Researcher: The target is ribosomal RNA small subunit methyltransferase G from Helicobacter. Its sequence is: MKKLEKYIEILEKWNKIHSLSGAKNKKSIQENIEDSLKPLEFEELKWKEQRLILDVGSGNGFPAIPLAIALEVPFILCEPNAKKAAFLHHLKIELELNNVEVVRSKVQDLNLACKPSLITSRALLGTLDLISLCKGVKEATTSFLFFKGSKVKEELEGLKKYKIYNHHYRNYLFIQGESLCNG

The starting design is a 71-residue minibinder: NKDKKLLERLTKKFIKNVKEAAPYVLKYHIERAKEKGKVDEKEIQRKMDVFYRTALRDFLKINKELIKKVL

Here is the predicted structure of the unmutated complex.
Amino acid sequence: MKKLEKYIEILEKWNKIHSLSGAKNKKSIQENIEDSLKPLEFEELKWKEQRLILDVGSGNGFPAIPLAIALEVPFILCEPNAKKAAFLHHLKIELELNNVEVVRSKVQDLNLACKPSLITSRALLGTLDLISLCKGVKEATTSFLFFKGSKVKEELEGLKKYKIYNHHYRNYLFIQGESLCNG
Amino acid sequence: NKDKKLLERLTKKFIKNVKEAAPYVLKYHIERAKEKGKVDEKEIQRKMDVFYRTALRDFLKINKELIKKVL
Repeated sequence: MKKLEKYIEILEKWNKIHSLSGAKNKKSIQENIEDSLKPLEFEELKWKEQRLILDVGSGNGFPAIPLAIALEVPFILCEPNAKKAAFLHHLKIELELNNVEVVRSKVQDLNLACKPSLITSRALLGTLDLISLCKGVKEATTSFLFFKGSKVKEELEGLKKYKIYNHHYRNYLFIQGESLCNG
Repeated sequence: NKDKKLLERLTKKFIKNVKEAAPYVLKYHIERAKEKGKVDEKEIQRKMDVFYRTALRDFLKINKELIKKVL
């Protein structure tokens, strides 16, 4: 919990100094943290069994930073914007997040030795577009967790194994990867 | 060799990315030091050294398998 309080402080100060977009006050930052942590309640994601979580378009650190504080699993945060990536690097150091690695890159340009078991994103791209951009980093068993708005049901065409969790105005779209033992 | 060319390209991009990120991190540390009423250049340099070292370590870790192929 102290790391989350420090995250709020750093984000507020960084926003003041660099005019970083997004949540600008403590209340809004707290709401984004709560939104980021809500999926920890979804048992189907089996969070502690994840081998590597790749967060796409990490921005100000939502959802990846709150999740990485709460979990011991490895995270890679992929962010192409210079200012946002600098912030994420700074956060990793200040919060002592040894399970976090930050890469300034577009996800389609990323070359990973180990493929992620779960890809998270709050990016404002359509579901199929996001999955397509991830084709070089995912494998067949990779699952996805996308933070969506009210129009999530318009993005489900072609998806076979998915579940939508609703909380307030957020829809958390879980897309399950293939099992290792396909019958 | 394709792997060597890829590693060279990624390394050049990494260096450029660190150069672009460093001013943001430096400005943050200077402004926080001013808030404390004391700008200690050695302390700021130490924080920037940690930033550079951590960025390099992450780059090497992420690209570990490509580096092995080139060596």

Where does it sit on the target?

Modeller: Every structure and binding effect here is computed, not measured. The binder's first helix lies across a helical surface that includes target W14, I17, A86 and H90, and reaches target H18 in a loop and R104 on a strand. Its second helix meets target H89, K92 and I93, then the strand carrying E101 and V103. Each round is compared with the reference, the best design so far.

Researcher: The first edit is E43→D, in the binder's second helix, where the glutamate has no lasting contact with the target. Does the variant show enhanced predicted affinity?

Modeller: No, comparable. Aspartate makes no steady contact either, and shortening a side chain while keeping its charge probably matters little here. The starting design remains the reference.

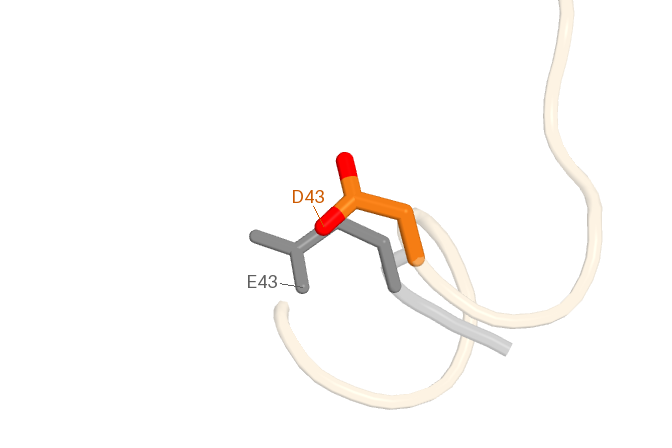
E43→D, with the old side chain in gray and the new in orange; target residues, blue in close-ups, are too distant to be drawn here. Dashes in these pictures mark polar contacts in a single prediction; the discussion ignores those that don't recur across predictions.

Researcher: Next is E20→P + E31→Q, in the first helix. E20 forms a salt bridge with target R104, and E31 rests against target I17. My claim is that variant and reference are predicted to bind about equally. True or false?

Modeller: True, so neither edit is kept. P20 touches target R104 without the salt bridge, and Q31 still meets target I17. Nearby gains and losses may cancel: binder Y24, for instance, leaves target W14 but reaches A82.

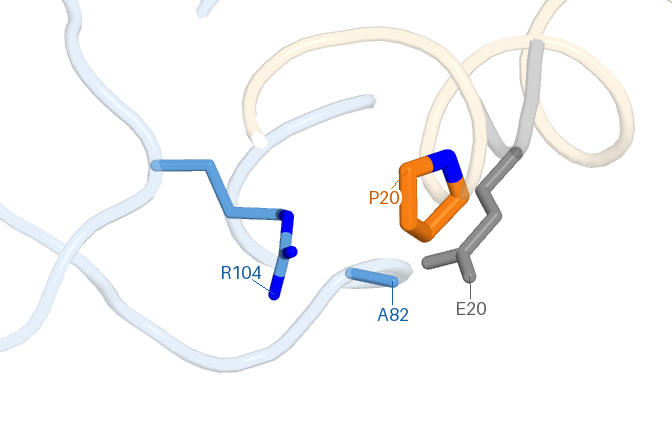
E20→P, with target A82 and R104.

Researcher: V25→L + R32→M also falls in the first helix. V25 only grazes target W14, A86 and H90, while R32 pairs with target E9 and lies along target K13. Do the edits improve complementarity?

Modeller: Yes, predicted binding improves, and this becomes the reference. L25 settles against the residues valine only grazed. M32 keeps the contact with target K13 but gives up the salt bridge. The longer leucine plausibly fills a gap, though the edits come together and neither can take the credit alone.

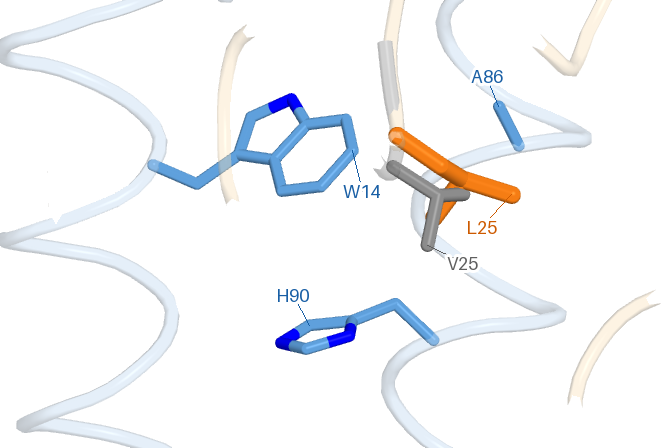
V25→L, with target W14, A86 and H90.

Researcher: D40→E changes a binder loop residue with no steady partner on the target. Does it make the association less stable?

Modeller: No, computed stability is about the same. Glutamate finds no partner either, so its extra length presumably has nothing to act on. The reference stands.

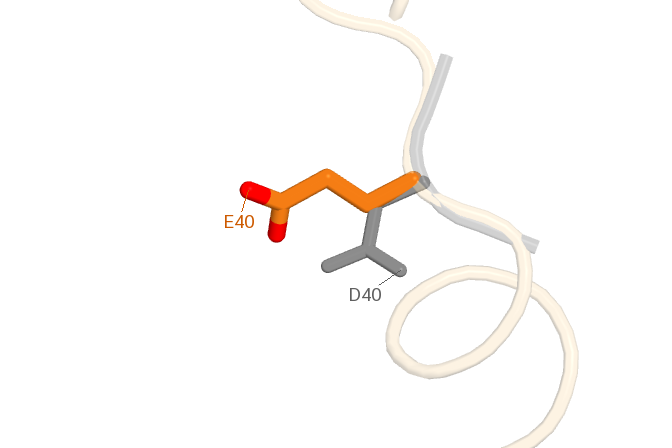
D40→E, with no target residue near enough to draw.

Researcher: In the second helix, V50 touches target I93. Does the V50→F variant show enhanced affinity over the reference?

Modeller: No, predicted affinity is diminished, and valine stays. Phenylalanine touches the same isoleucine and gains no other partner. The ring may be too bulky for this spot, but the contacts alone don't explain the loss.

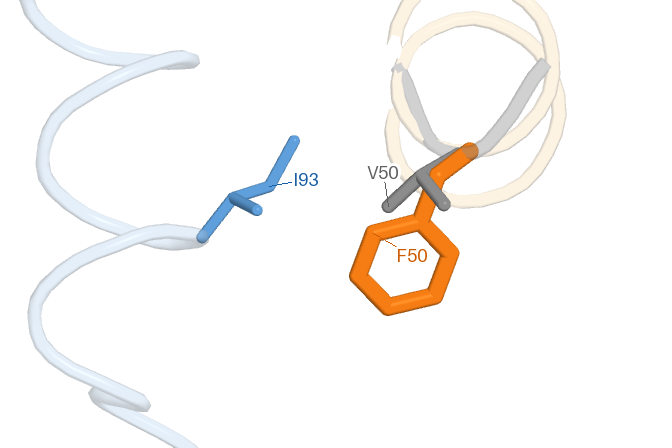
V50→F, with target I93.

Researcher: K27, in the first helix, lies against target I17 and H18. Suppose I say the K27→A variant binds about as well as the reference. True or false?

Modeller: False; it is predicted to bind worse and is dropped. Alanine loses target I17 and only brushes H18. Lysine has a long hydrocarbon stem beneath its charge, which likely covers this patch as a methyl group cannot.

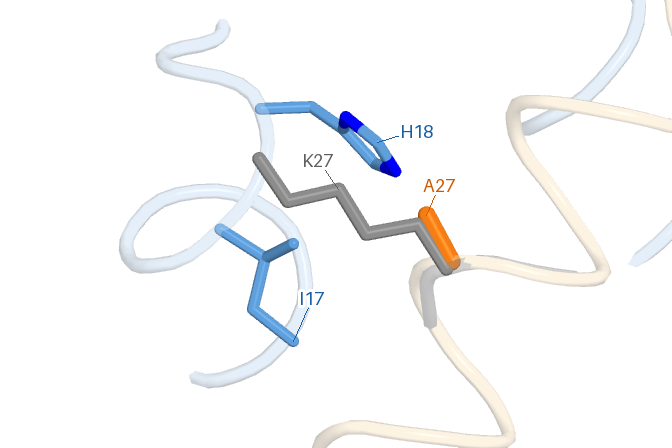
K27→A, with target I17 and H18.

Researcher: Y24, in the same helix, contacts target W14, H18, A82, K83 and A86, and its backbone hydrogen-bonds to H18. Does Y24→Q improve the fit?

Modeller: No, modelled binding worsens sharply, so tyrosine stays. Glutamine keeps the backbone bond, adds a hydrogen bond to target H18 and still touches K83, but loses W14, A82 and A86. The added polar bond apparently cannot replace the broad surface of an aromatic ring.

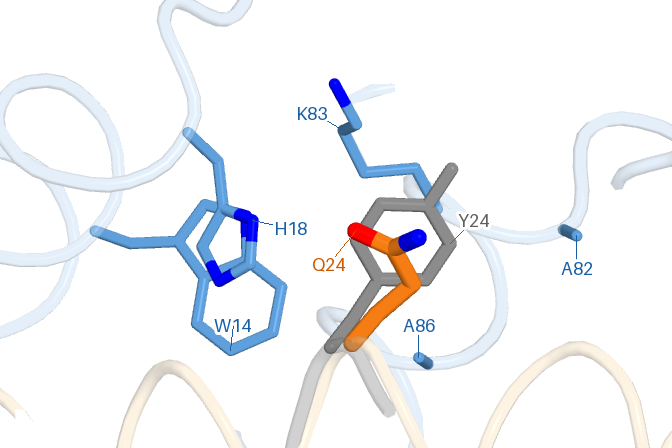
Y24→Q, with target W14, H18, A82, K83 and A86.

Researcher: F51, in the second helix, leans on target H89. Does F51→I make the association less stable?

Modeller: Yes, far less stable in the prediction, and the edit is discarded. Isoleucine touches target I93 instead of H89, and binder L25 loses target H90. A flat ring probably suits the histidine better than a branched side chain does, and may also support the neighbouring packing.

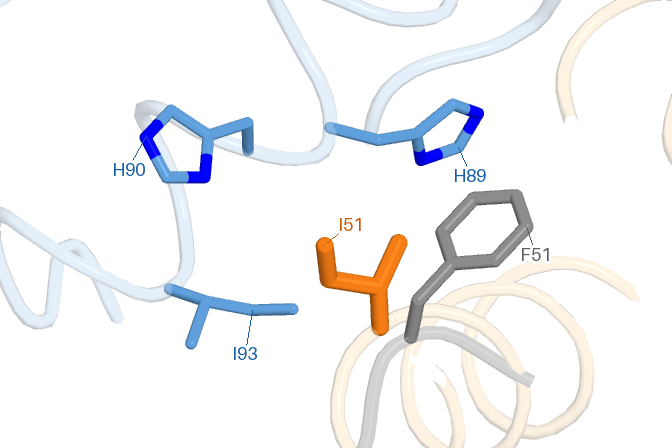
F51→I, with target H89, H90 and I93.

Researcher: F14, in the first helix, has no sustained target contact. Does F14→H enhance affinity?

Modeller: Yes, predicted affinity is enhanced, and the variant becomes the reference. Histidine has no sustained target contact either, and binder K13 loses a salt bridge to target D109. The contacts don't account for this gain.

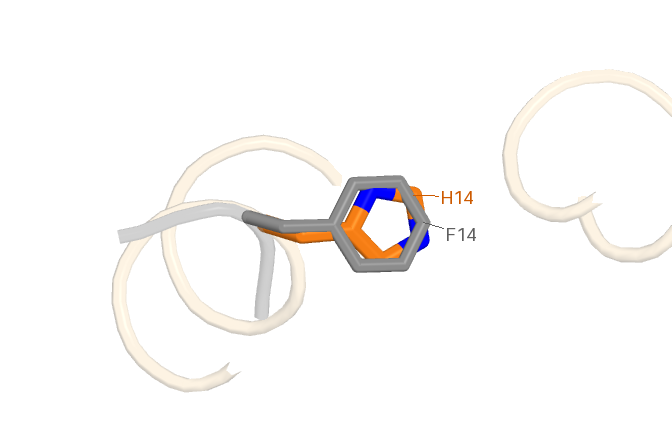
F14→H, with no target residue close enough to show.

Researcher: D58, in the second helix, touches target K92 and E101, forms a salt bridge with that lysine and hydrogen-bonds to the backbone of target V102. True or false: D58→E leaves binding about equal?

Modeller: True, as computed. Glutamate keeps those interactions, adds a hydrogen bond to target H89 and rests against V102. It also brings its negative charge near target E101, which may offset the gains. The reference keeps aspartate.

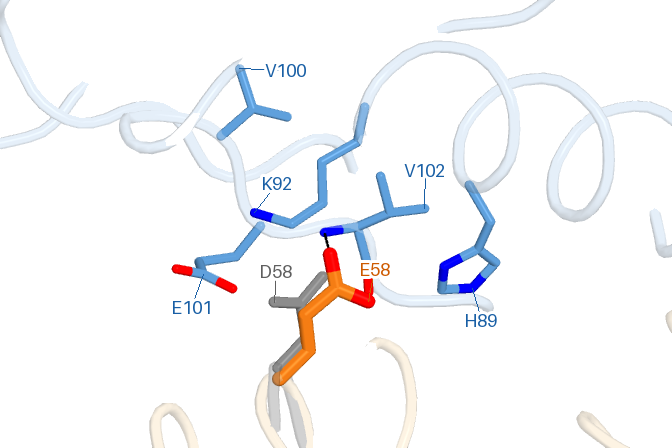
D58→E, with target H89, K92, V100, E101 and V102.

Researcher: N17→K + E65→K spans both helices. N17 lies against target R104 and hydrogen-bonds to its backbone, while E65 touches target A113. Does the pair improve complementarity?

Modeller: No, predicted binding becomes much worse, and neither edit is kept. The lysines retain those contacts and K65 adds a hydrogen bond to the backbone of target A113, but binder Y24 loses target A86. A positive charge beside target R104 could be unfavourable, although this round cannot separate the edits.

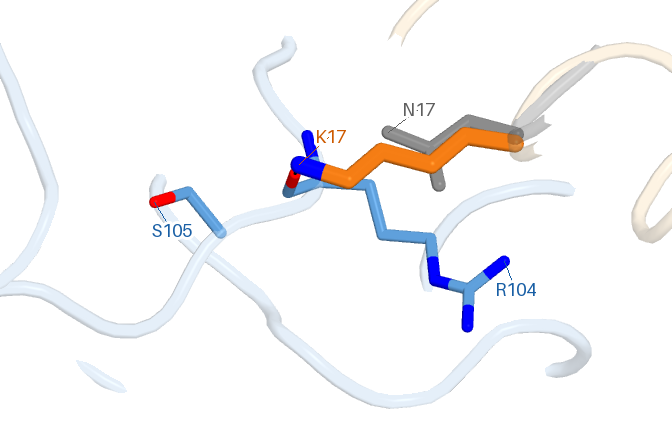
N17→K, with target R104 and S105.

Researcher: E35, in the first helix, makes a salt bridge with target K13. Does E35→A destabilize the association?

Modeller: No, modelled stability is about the same, and the reference is unchanged. Alanine has no steady target contact, while binder M32 picks up target I17. The bridge may be worth little, as is common when water can reach both charges, or the new contact may compensate.

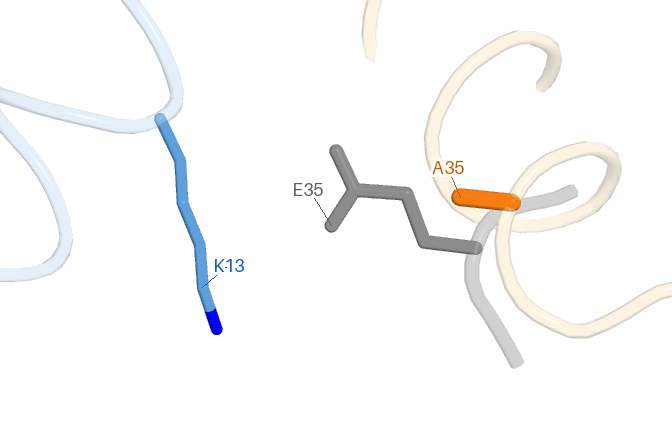
E35→A, with target K13.

Researcher: Back at binder position 25, leucine sits against target W14, A86 and H90. Does the L25→F variant show enhanced affinity?

Modeller: No, its expected affinity is diminished, so leucine stays. Phenylalanine keeps target A86 and H90 and reaches H89 and I93, but loses W14. That suggests the space beside the tryptophan suits leucine's shape, and touching more residues need not mean fitting better.

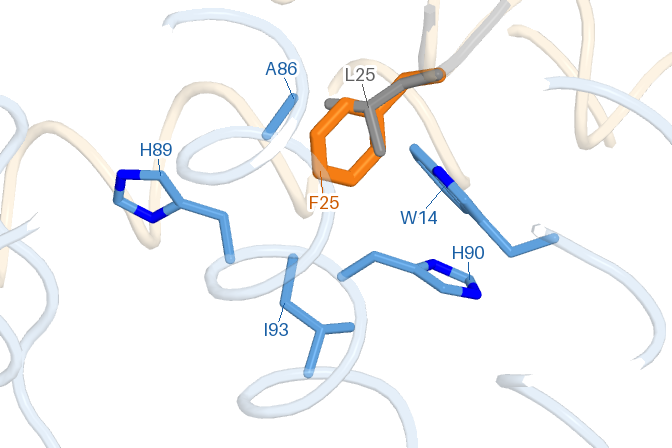
L25→F, with target W14, A86, H89, H90 and I93.

Researcher: E35→Q again replaces the glutamate paired with target K13. I claim this variant and the reference bind about equally. True or false?

Modeller: True, they are predicted to be about equal, and glutamate stays. Like alanine, glutamine holds no steady contact, and binder M32 again reaches target I17. Both replacements suggest that this salt bridge is dispensable.

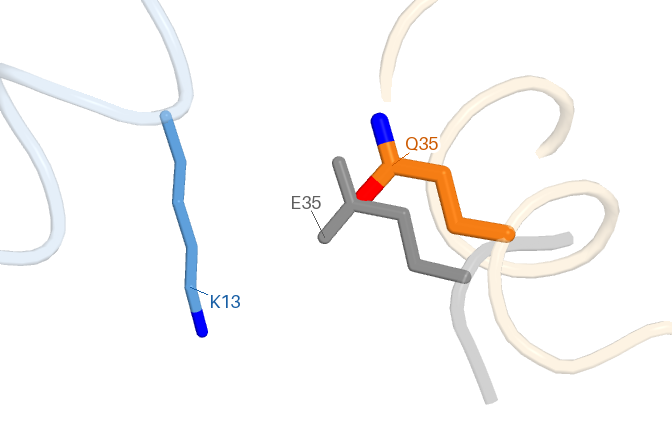
E35→Q, with target K13.

Researcher: E65, late in the second helix, touches A113 in a target loop. Does E65→V improve complementarity there?

Modeller: No, computed binding is unchanged, and the edit is not carried forward. Valine touches the same alanine, so the contact seems not to need a negative charge. That casts some suspicion on N17→K in the earlier pair, but tolerating valine doesn't establish that position 65 tolerates lysine.

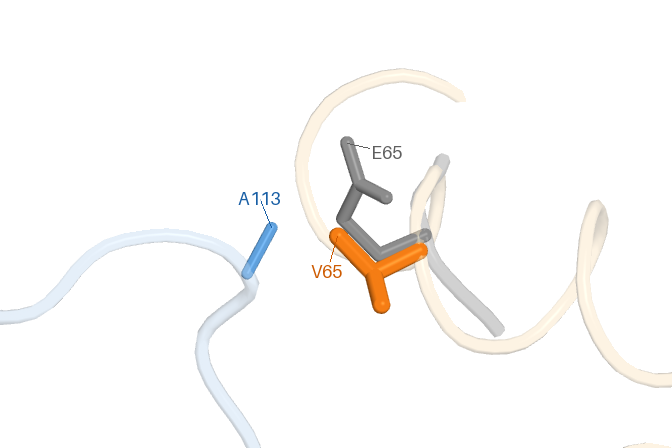
E65→V, with target A113.

Researcher: A21, in the first helix, contacts target A86. Does A21→M make the association less stable?

Modeller: No, it is predicted to become more stable, and this is the new reference. Methionine keeps target A86 and extends to A82, A85, H89 and R104. Binder E20 also settles against target R104, while binder Y24 gives up A86. The long, flexible, nonpolar side chain probably fills space that alanine leaves empty.

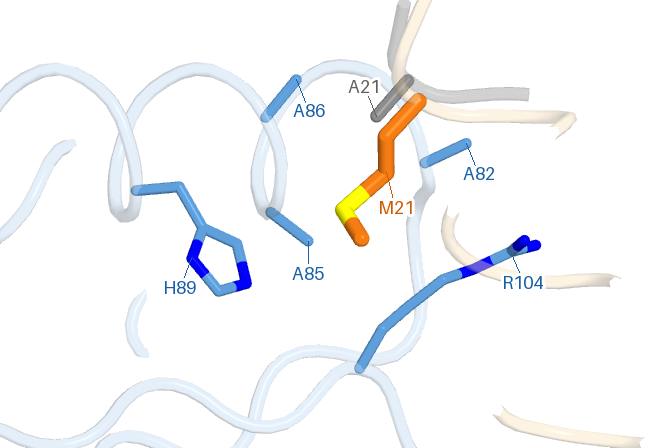
A21→M, with target A82, A85, A86, H89 and R104.

Researcher: Y28, further along that helix, lies against target K13, W14, I17 and H90. Does Y28→R give enhanced affinity?

Modeller: No, predicted affinity is greatly diminished, and tyrosine stays. Arginine keeps target W14 and H90, even hydrogen-bonding to the histidine, but loses K13 and I17. The likely costs are the lost ring surface and a positive charge in a partly nonpolar patch near a lysine.

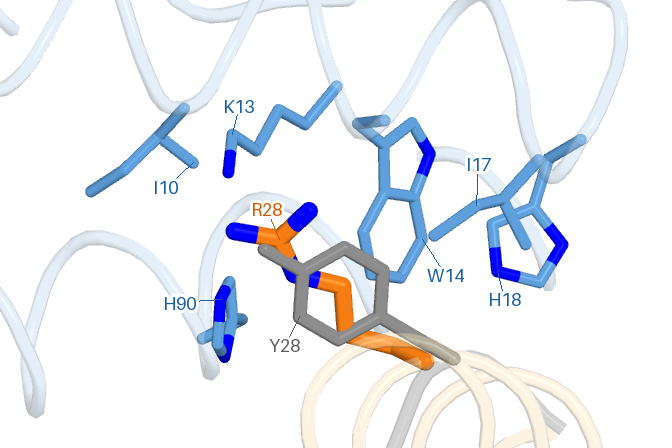
Y28→R, with target I10, K13, W14, I17, H18 and H90.

Researcher: E31→K reverses the charge of a first-helix residue that touches target I17. True or false: variant and reference bind about equally?

Modeller: True, according to the prediction, so the reference holds. Lysine touches the same isoleucine, as glutamine does in the earlier paired edit. The contact probably relies on the hydrocarbon stem these side chains share, whatever their charge.

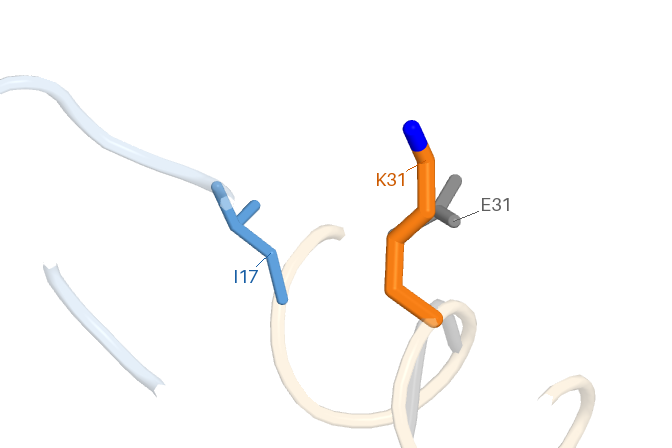
E31→K, with target I17.

Researcher: Which design comes out best overall?

Modeller: The one carrying F14→H + A21→M + V25→L + R32→M. It is predicted to bind far better than the start, and its interface is modelled with confidence. Its sequence is: NKDKKLLERLTKKHIKNVKEMAPYLLKYHIEMAKEKGKVDEKEIQRKMDVFYRTALRDFLKINKELIKKVL

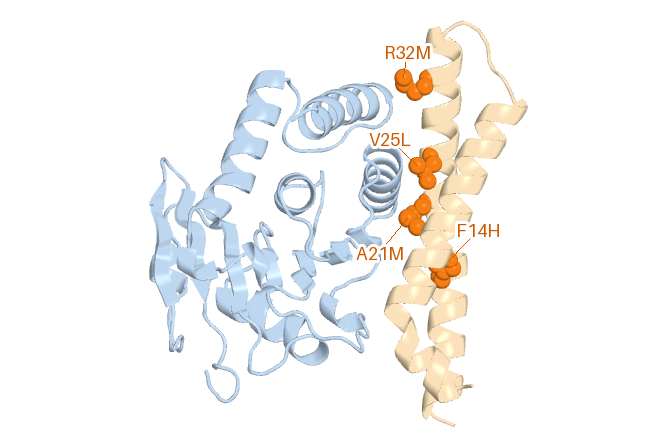
The whole final complex, with the target in pale blue, the binder in pale orange and the side chains that differ from the start as orange spheres.

Researcher: What does this target want from a binder?

Modeller: The predictions favor a closely fitted, largely nonpolar face on the first helix. That means aromatic rings at binder positions 24 and 28, around target W14, and a long, flexible methionine at 21, reaching target A85 and H89. Leucine suits position 25, though its gain comes together with M32, and a long side chain at 27 covers target I17 and H18. Histidine is preferred to phenylalanine at binder position 14, for reasons the contacts leave open.

On the second helix, the predictions favor a ring at 51 against target H89 and the compact valine at 50 against target I93. Either acidic residue serves at 58, opposite target K92. Binder positions 31, 35, 40, 43 and 65 tolerate the single edits tried.

The changes to avoid are trading either interface tyrosine for a flexible polar side chain, replacing the ring at 51 with isoleucine, trimming 27 to alanine and putting phenylalanine at 25 or 50. Lysines at 17 and 65 together are also disfavored. Across these rounds, predicted binding depends more on side chains that match the target's shape than on added hydrogen bonds.